Minibinder variants against a bacterial DUF3107 domain-containing protein

The target was a bacterial DUF3107 domain-containing protein.

Target sequence: MADKLKAKIYMVGSTSGIEVEVDDKEKFLEEIKNLSSSNDFYLHSDDDGELALNTSLIQAIEFNDEDGNKRGAGLVSSD

Starting binder: SSVTLIGERLNGNLLIIVEDKNGNSIFLILDDNPKIALINLDEYVKKDPFPDKRFLRDMRREARRYILSLQ

A model of the two together, with the target as the first chain:
């Protein structure tokens, strides 16, 4: 099962976040920065369809780790 | 403080990432005008039901301090 991060994206004017799964936080943020610098849209595709977000209207992106074992610190190989 | 902050300016925006040791992080895209950036920050904080309230409070404090330092 692939380890993916959940990012919650808040758009200007919205009170709820849009959740997407990302493979790599740093690469995702770099992509957002690059798209924002050219006023481009972030395009995300999954089984539910396609999502296009205007990067100039993104207010915040949240990442959080709900389980300490998911952080990769202190990994025990016995499981 | 228990959080780490990195900020940069890009294309009329102030980009701020705030992280803690527990895997919590927020990437903020704010106006590059500090007075408006403070408004953007407060609007986000009011709307976010972020589970870790301590992180939210620490993030707000450090982001506000950083924004004010840019005036």
């Amino acid at each position: 099962m692939a380890d993916k991060l959940k990012a919650k994206i808040y758009m200007v004017g919205s009170t709820s976040g849009i959740e997407v799964e990302v493979d790599d936080k740093e690469k995702f943020l770099e992509e957002i920065k690059n798209l924002s610098s050219s006023n481009d849209f972030y395009l995300h595709s999954d089984d539910d369809g396609e999502l296009a977000l205007n990067t100039s209207l993104i207010q915040a992106i949240e990442f959080n780790d709900e389980d300490g074992n998911k952080r990769g610190a202190g990994l025990v190989s016995s499981d | 403080s228990s959080v780490t902050l990195i900020g940069e300016r890009l294309n009329g925006n102030l980009l701020i990432i705030v992280e803690d040791k527990n895997g919590n992080s927020i990437f903020l895209i704010l106006d590059d005008n500090p007075k408006i950036a403070l408004i953007n920050l407060d609007e986000y904080v009011k709307k976010d039901p972020f589970p870790d309230k301590r992180f939210l409070r620490d993030m707000r404090r450090e982001a506000r301090r950083y924004i004010l330092s840019l005036q």

All structures and binding outcomes here were computational predictions, and none was measured.

Design 1 made the swap N13S in the binder's second strand and was predicted to weaken binding greatly. N13 had only grazed target S36, yet the variant could not be placed on the target with confidence. So light a contact did not explain the drop, and the starting binder remained the current lead.

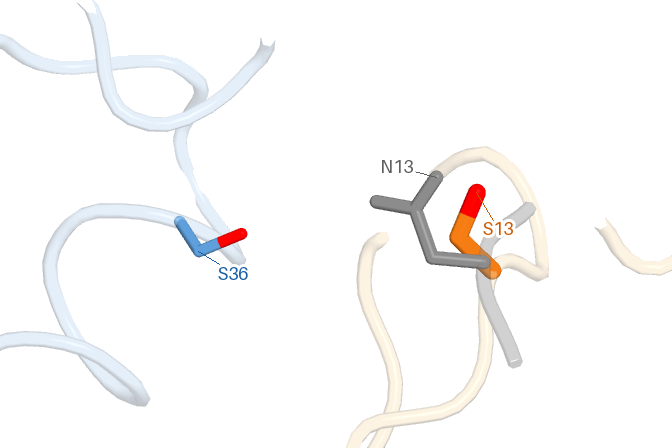
N13S beside target S36, with the old side chain gray, the new one orange and target residues blue. Throughout, dashed lines are the polar contacts of just the one model drawn; some don't hold up in repeat predictions, and the text doesn't count them.

Design 2 tried N13K, ranked higher and became the current lead. The longer lysine brushed target S56 as well as S36. Elsewhere, binder K47 settled against target S14, while binder F27 lost touch with target K33. Extra reach toward polar groups may have helped, though these faint contacts were thin evidence.

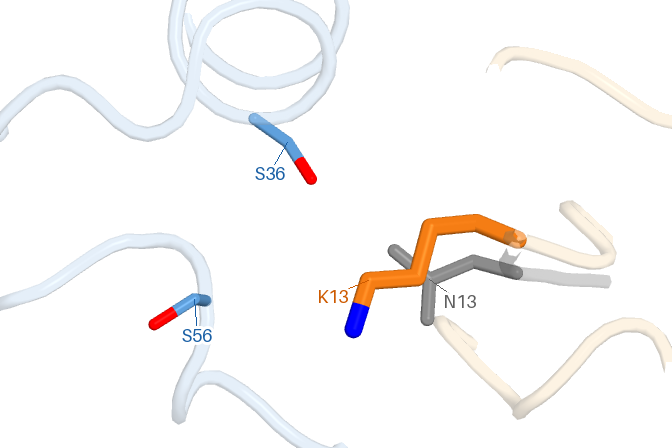
N13K with target S36 and S56.

With L15H, also in the second strand, the modelled interface of design 3 deteriorated. Both side chains lay against target K33, but the more polar histidine was probably a poorer partner for that lysine's hydrocarbon stem. Binder Y44 and K47 also lost contacts, and leucine was retained.

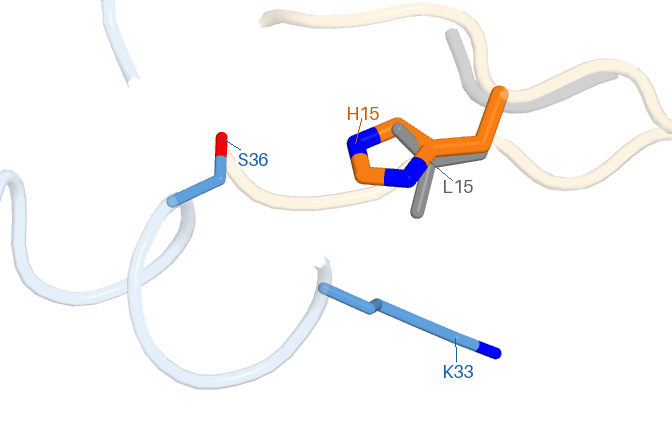
L15H with target K33 and S36.

Design 4 combined I26F, F27V and L28G and was strongly disfavored by the calculation. All sat in the binder's third strand, which paired with a target strand. V27 kept the backbone hydrogen bond to target I61, F26 met target A60, and G28 was as marginal a contact as L28. Losing the ring at 27 or loosening the strand with glycine could have been costly, but the effects were not separable.

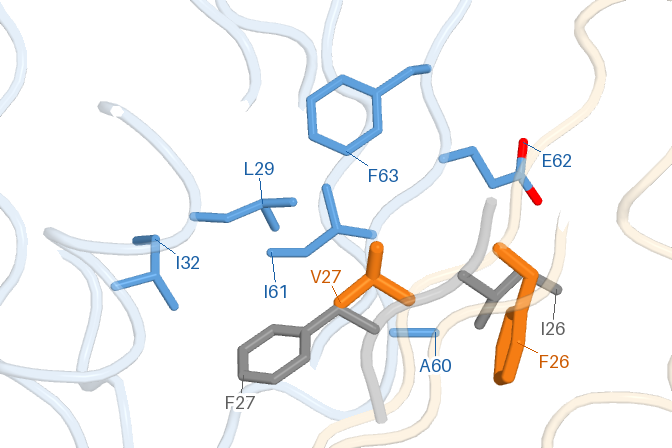
F27V and I26F with target L29, I32 and A60 through F63.

Design 5, carrying I17Y and D48S, was predicted to strengthen binding, and both swaps joined the current lead. Neither old residue had a persistent target contact. In the second strand, Y17 now hydrogen-bonded to target K25 and leaned on target L29, while S48, in a loop, bonded to target E62. Tyrosine's reach and the removal of a negative charge near that glutamate were both plausible contributors.

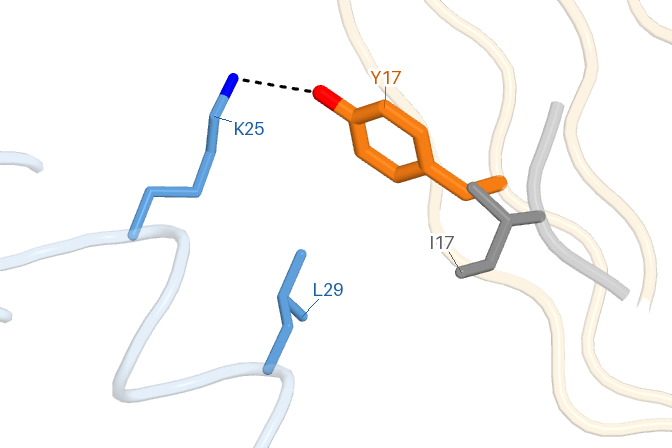
I17Y with target K25 and L29.

The third-strand swaps N24F and I26M ranked design 6 far below the current lead. N24 had skimmed target F63 and N64, whereas F24 lay against target R71. M26 touched target E62 much as isoleucine had. The cost may have been indirect, since binder F50 lost target F63 and N64, and binder Y44 lost target Q59.

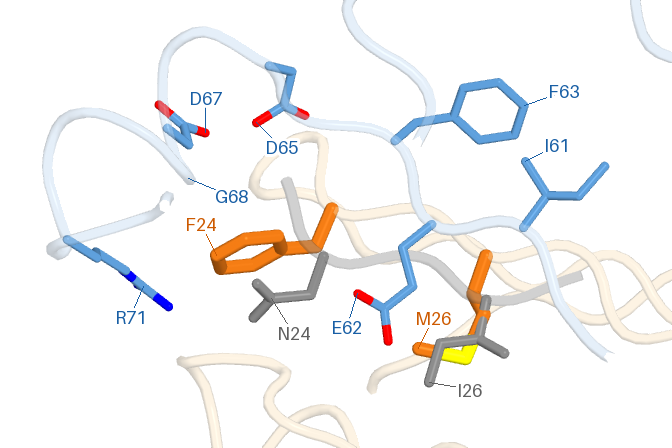
N24F and I26M with target residues including E62, F63 and R71.

Design 7 paired Y17M with Y44T and was predicted to diminish binding. M17 still reached target K25 and L29 but lacked tyrosine's hydrogen bond. In the binder's first helix, Y44 had covered target Q59, A60 and E62 and bonded to E62, while the short threonine hardly reached Q59 and A60. Either loss could have mattered, and both tyrosines stayed.

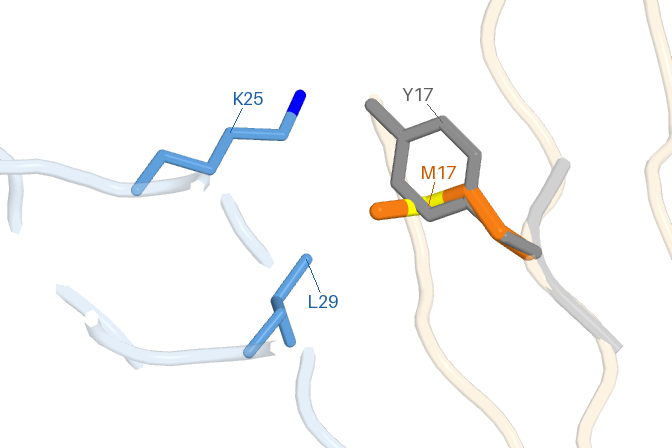
Y17M with target K25 and L29.

The calculation disfavored design 8, with S25F and P51T. F25 preserved strand pairing with target F63 but traded serine's hydrogen bond to target K25 for packing against target K25, L29 and F63. Binder Y17 lost its hold on target K25 and L29, suggesting that the rings competed for space. In the loop, T51 bonded to target E66 where proline had rested on target N64. Neither swap was kept.

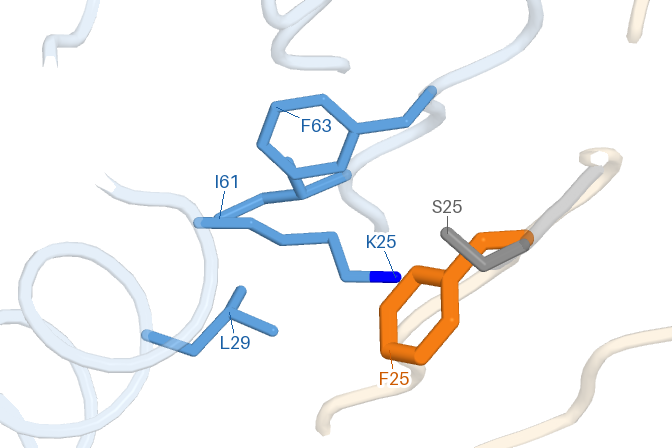
S25F with target K25, L29, I61 and F63.

In design 9, G23L and Y44K made the modelled interface deteriorate sharply. At the start of the third strand, L23 replaced a backbone hydrogen bond to target N69 with simple packing. K44 formed a salt bridge with target E62 and touched target Y10 instead of Q59, and binder P51 lost target N64. The new charge pair was evidently not enough, and the current lead stood.

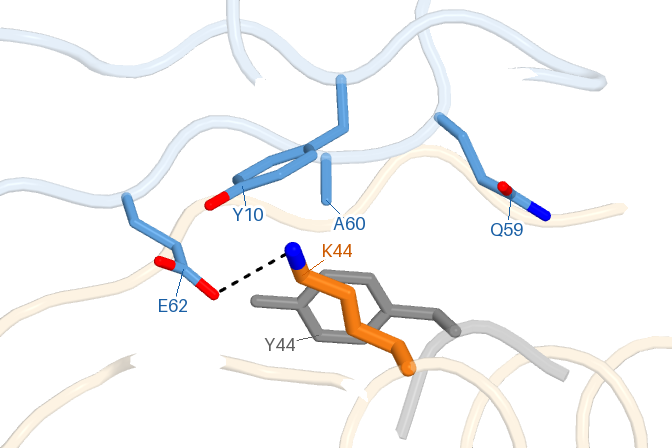
Y44K with target Y10, Q59, A60 and E62.

Design 10 introduced F27N, I29W and Y44N and ranked far lower, with no reliable bound arrangement. Binder F27 and I29 had made backbone bonds to the target strand while covering hydrophobic target L29, I61 and I58, and binder Y44 had bonded to target E62. Two small polar replacements and a bulky tryptophan probably disrupted this central region, though no single swap could be blamed.

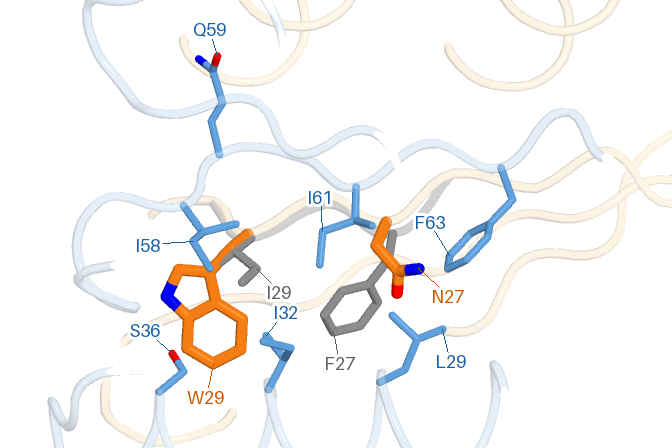
F27N and I29W laid onto the earlier design's pose, with target residues including L29, I58, Q59 and I61.

K13R and F50I, in design 11, were predicted to weaken binding substantially. Where lysine had made only light contact, R13 bonded to target N39 and rested on target S56. In the loop, however, F50 had spanned target E62, F63 and N64, and I50 retained only E62. Binder P51 also lost target N64, so losses around the loop may have outweighed arginine's new contacts.

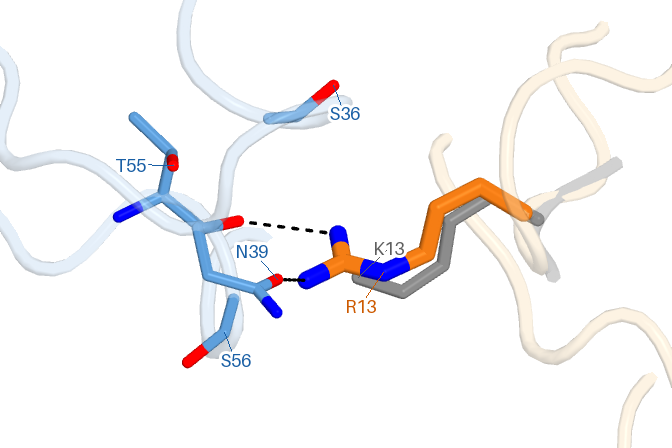
K13R with target S36, N39, T55 and S56.

Design 12 made F27I alone and was heavily disfavored by the calculation. Isoleucine kept the backbone bond and the contacts with target L29 and I61, even adding target F63. However, binder Y17 lost its bond to target K25, and binder Y44 lost target Q59. The flat phenylalanine ring may have seated the binder in a way that a smaller, branched side chain could not.

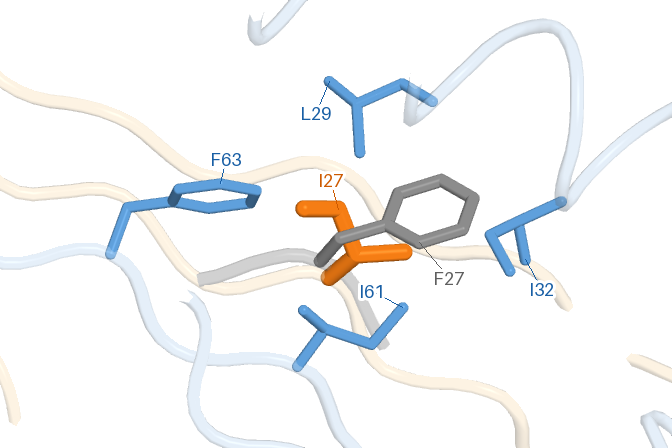
F27I with target L29, I32, I61 and F63.

Design 13, with Y44I and P49E, left predicted binding about level and was not carried forward. I44 still touched target Q59 and A60 but gave up target E62. In the loop, where proline had leaned on target Y10, E49 made a backbone hydrogen bond to that residue and a salt bridge with target K8. A loss and a gain may have cancelled.

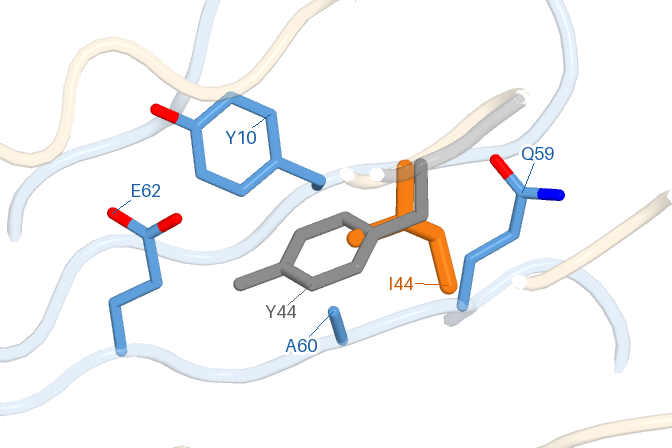
Y44I with target Y10, Q59, A60 and E62.

L15F was predicted to boost binding in design 14, which became the current lead. The ring kept leucine's contact with target K33 and extended to target S36, and binder K13 now hydrogen-bonded to that serine's side chain and backbone. Broader nonpolar coverage of the target helix apparently outweighed the contacts lost by binder L10 and N11.

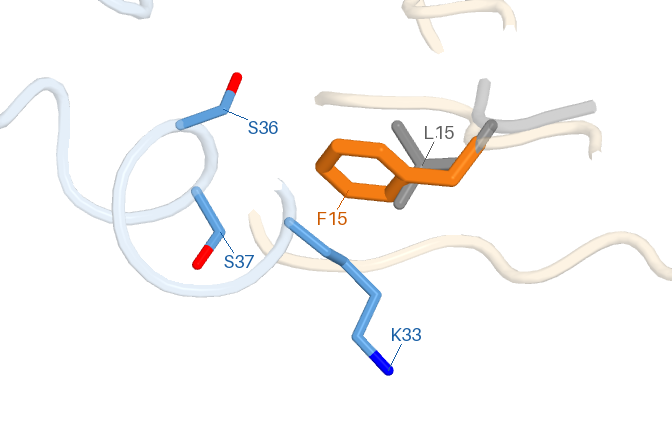
L15F with target K33, S36 and S37.

Design 15 brought together F27L, K47S and F50Y and ranked lower. L27 kept phenylalanine's partners, but S47, in the first helix, lost lysine's hydrogen bonds to target Q59 and the backbone of target S14. Y50 held target E62 without reaching F63 or N64. The missing lysine bonds were a likely cost, although no swap was isolated.

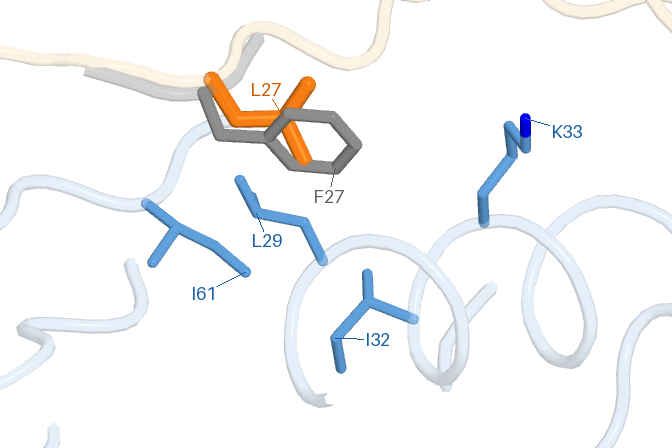
F27L with target L29, I32, K33 and I61.

With N11G, P49D and F50N, all in loops, the modelled interface improved in design 16. D49 replaced proline's packing against target Y10 with hydrogen bonds and formed a salt bridge with target K8, despite lying near the like-charged target E62. N50 gave up target F63 but bonded to target E62 and N64, while G11 kept little of asparagine's contact with target S37. The new polar network plausibly helped, as might the regained contacts of binder L10 and F27 with target K33.

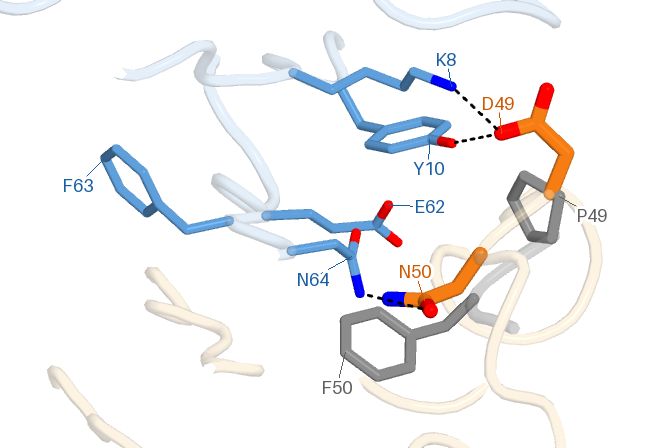
F50N and P49D with target K8, Y10, E62, F63 and N64.

Design 16 was the best overall and ranked far above the start in predicted binding. It carried N11G, N13K, L15F, I17Y, D48S, P49D and F50N, and its interface was modelled with confidence.

Final binder: SSVTLIGERLGGKLFIYVEDKNGNSIFLILDDNPKIALINLDEYVKKSDNPDKRFLRDMRREARRYILSLQ

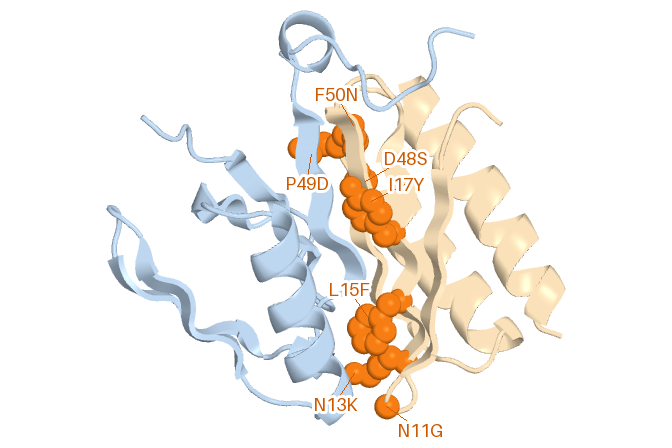
The whole final complex, with the target pale blue, the binder pale orange and side chains that differ from the start as orange spheres.

The predictions favored a binder strand whose G23, S25, F27 and I29 paired, backbone to backbone, with target D65, F63, I61 and Q59. Phenylalanine at 27 appeared especially important, since every design replacing it ranked lower. Facing the target helix from K25 to S37, the preferred binder residues were lysine at 13, a nonpolar ring at 15, and tyrosine at 17 beside a small serine at 25. Against the polar target surface around K8, Y10, Q59, E62 and N64, the calculation favored binder Y44 and K47 followed by the hydrogen-bonding S48, D49 and N50, though that evidence came from combined swaps. The clearest things to avoid were serine at 13, histidine at 15 and isoleucine at 27. Combinations that put bulkier hydrophobic residues at binder positions 23 to 26 were also disfavored.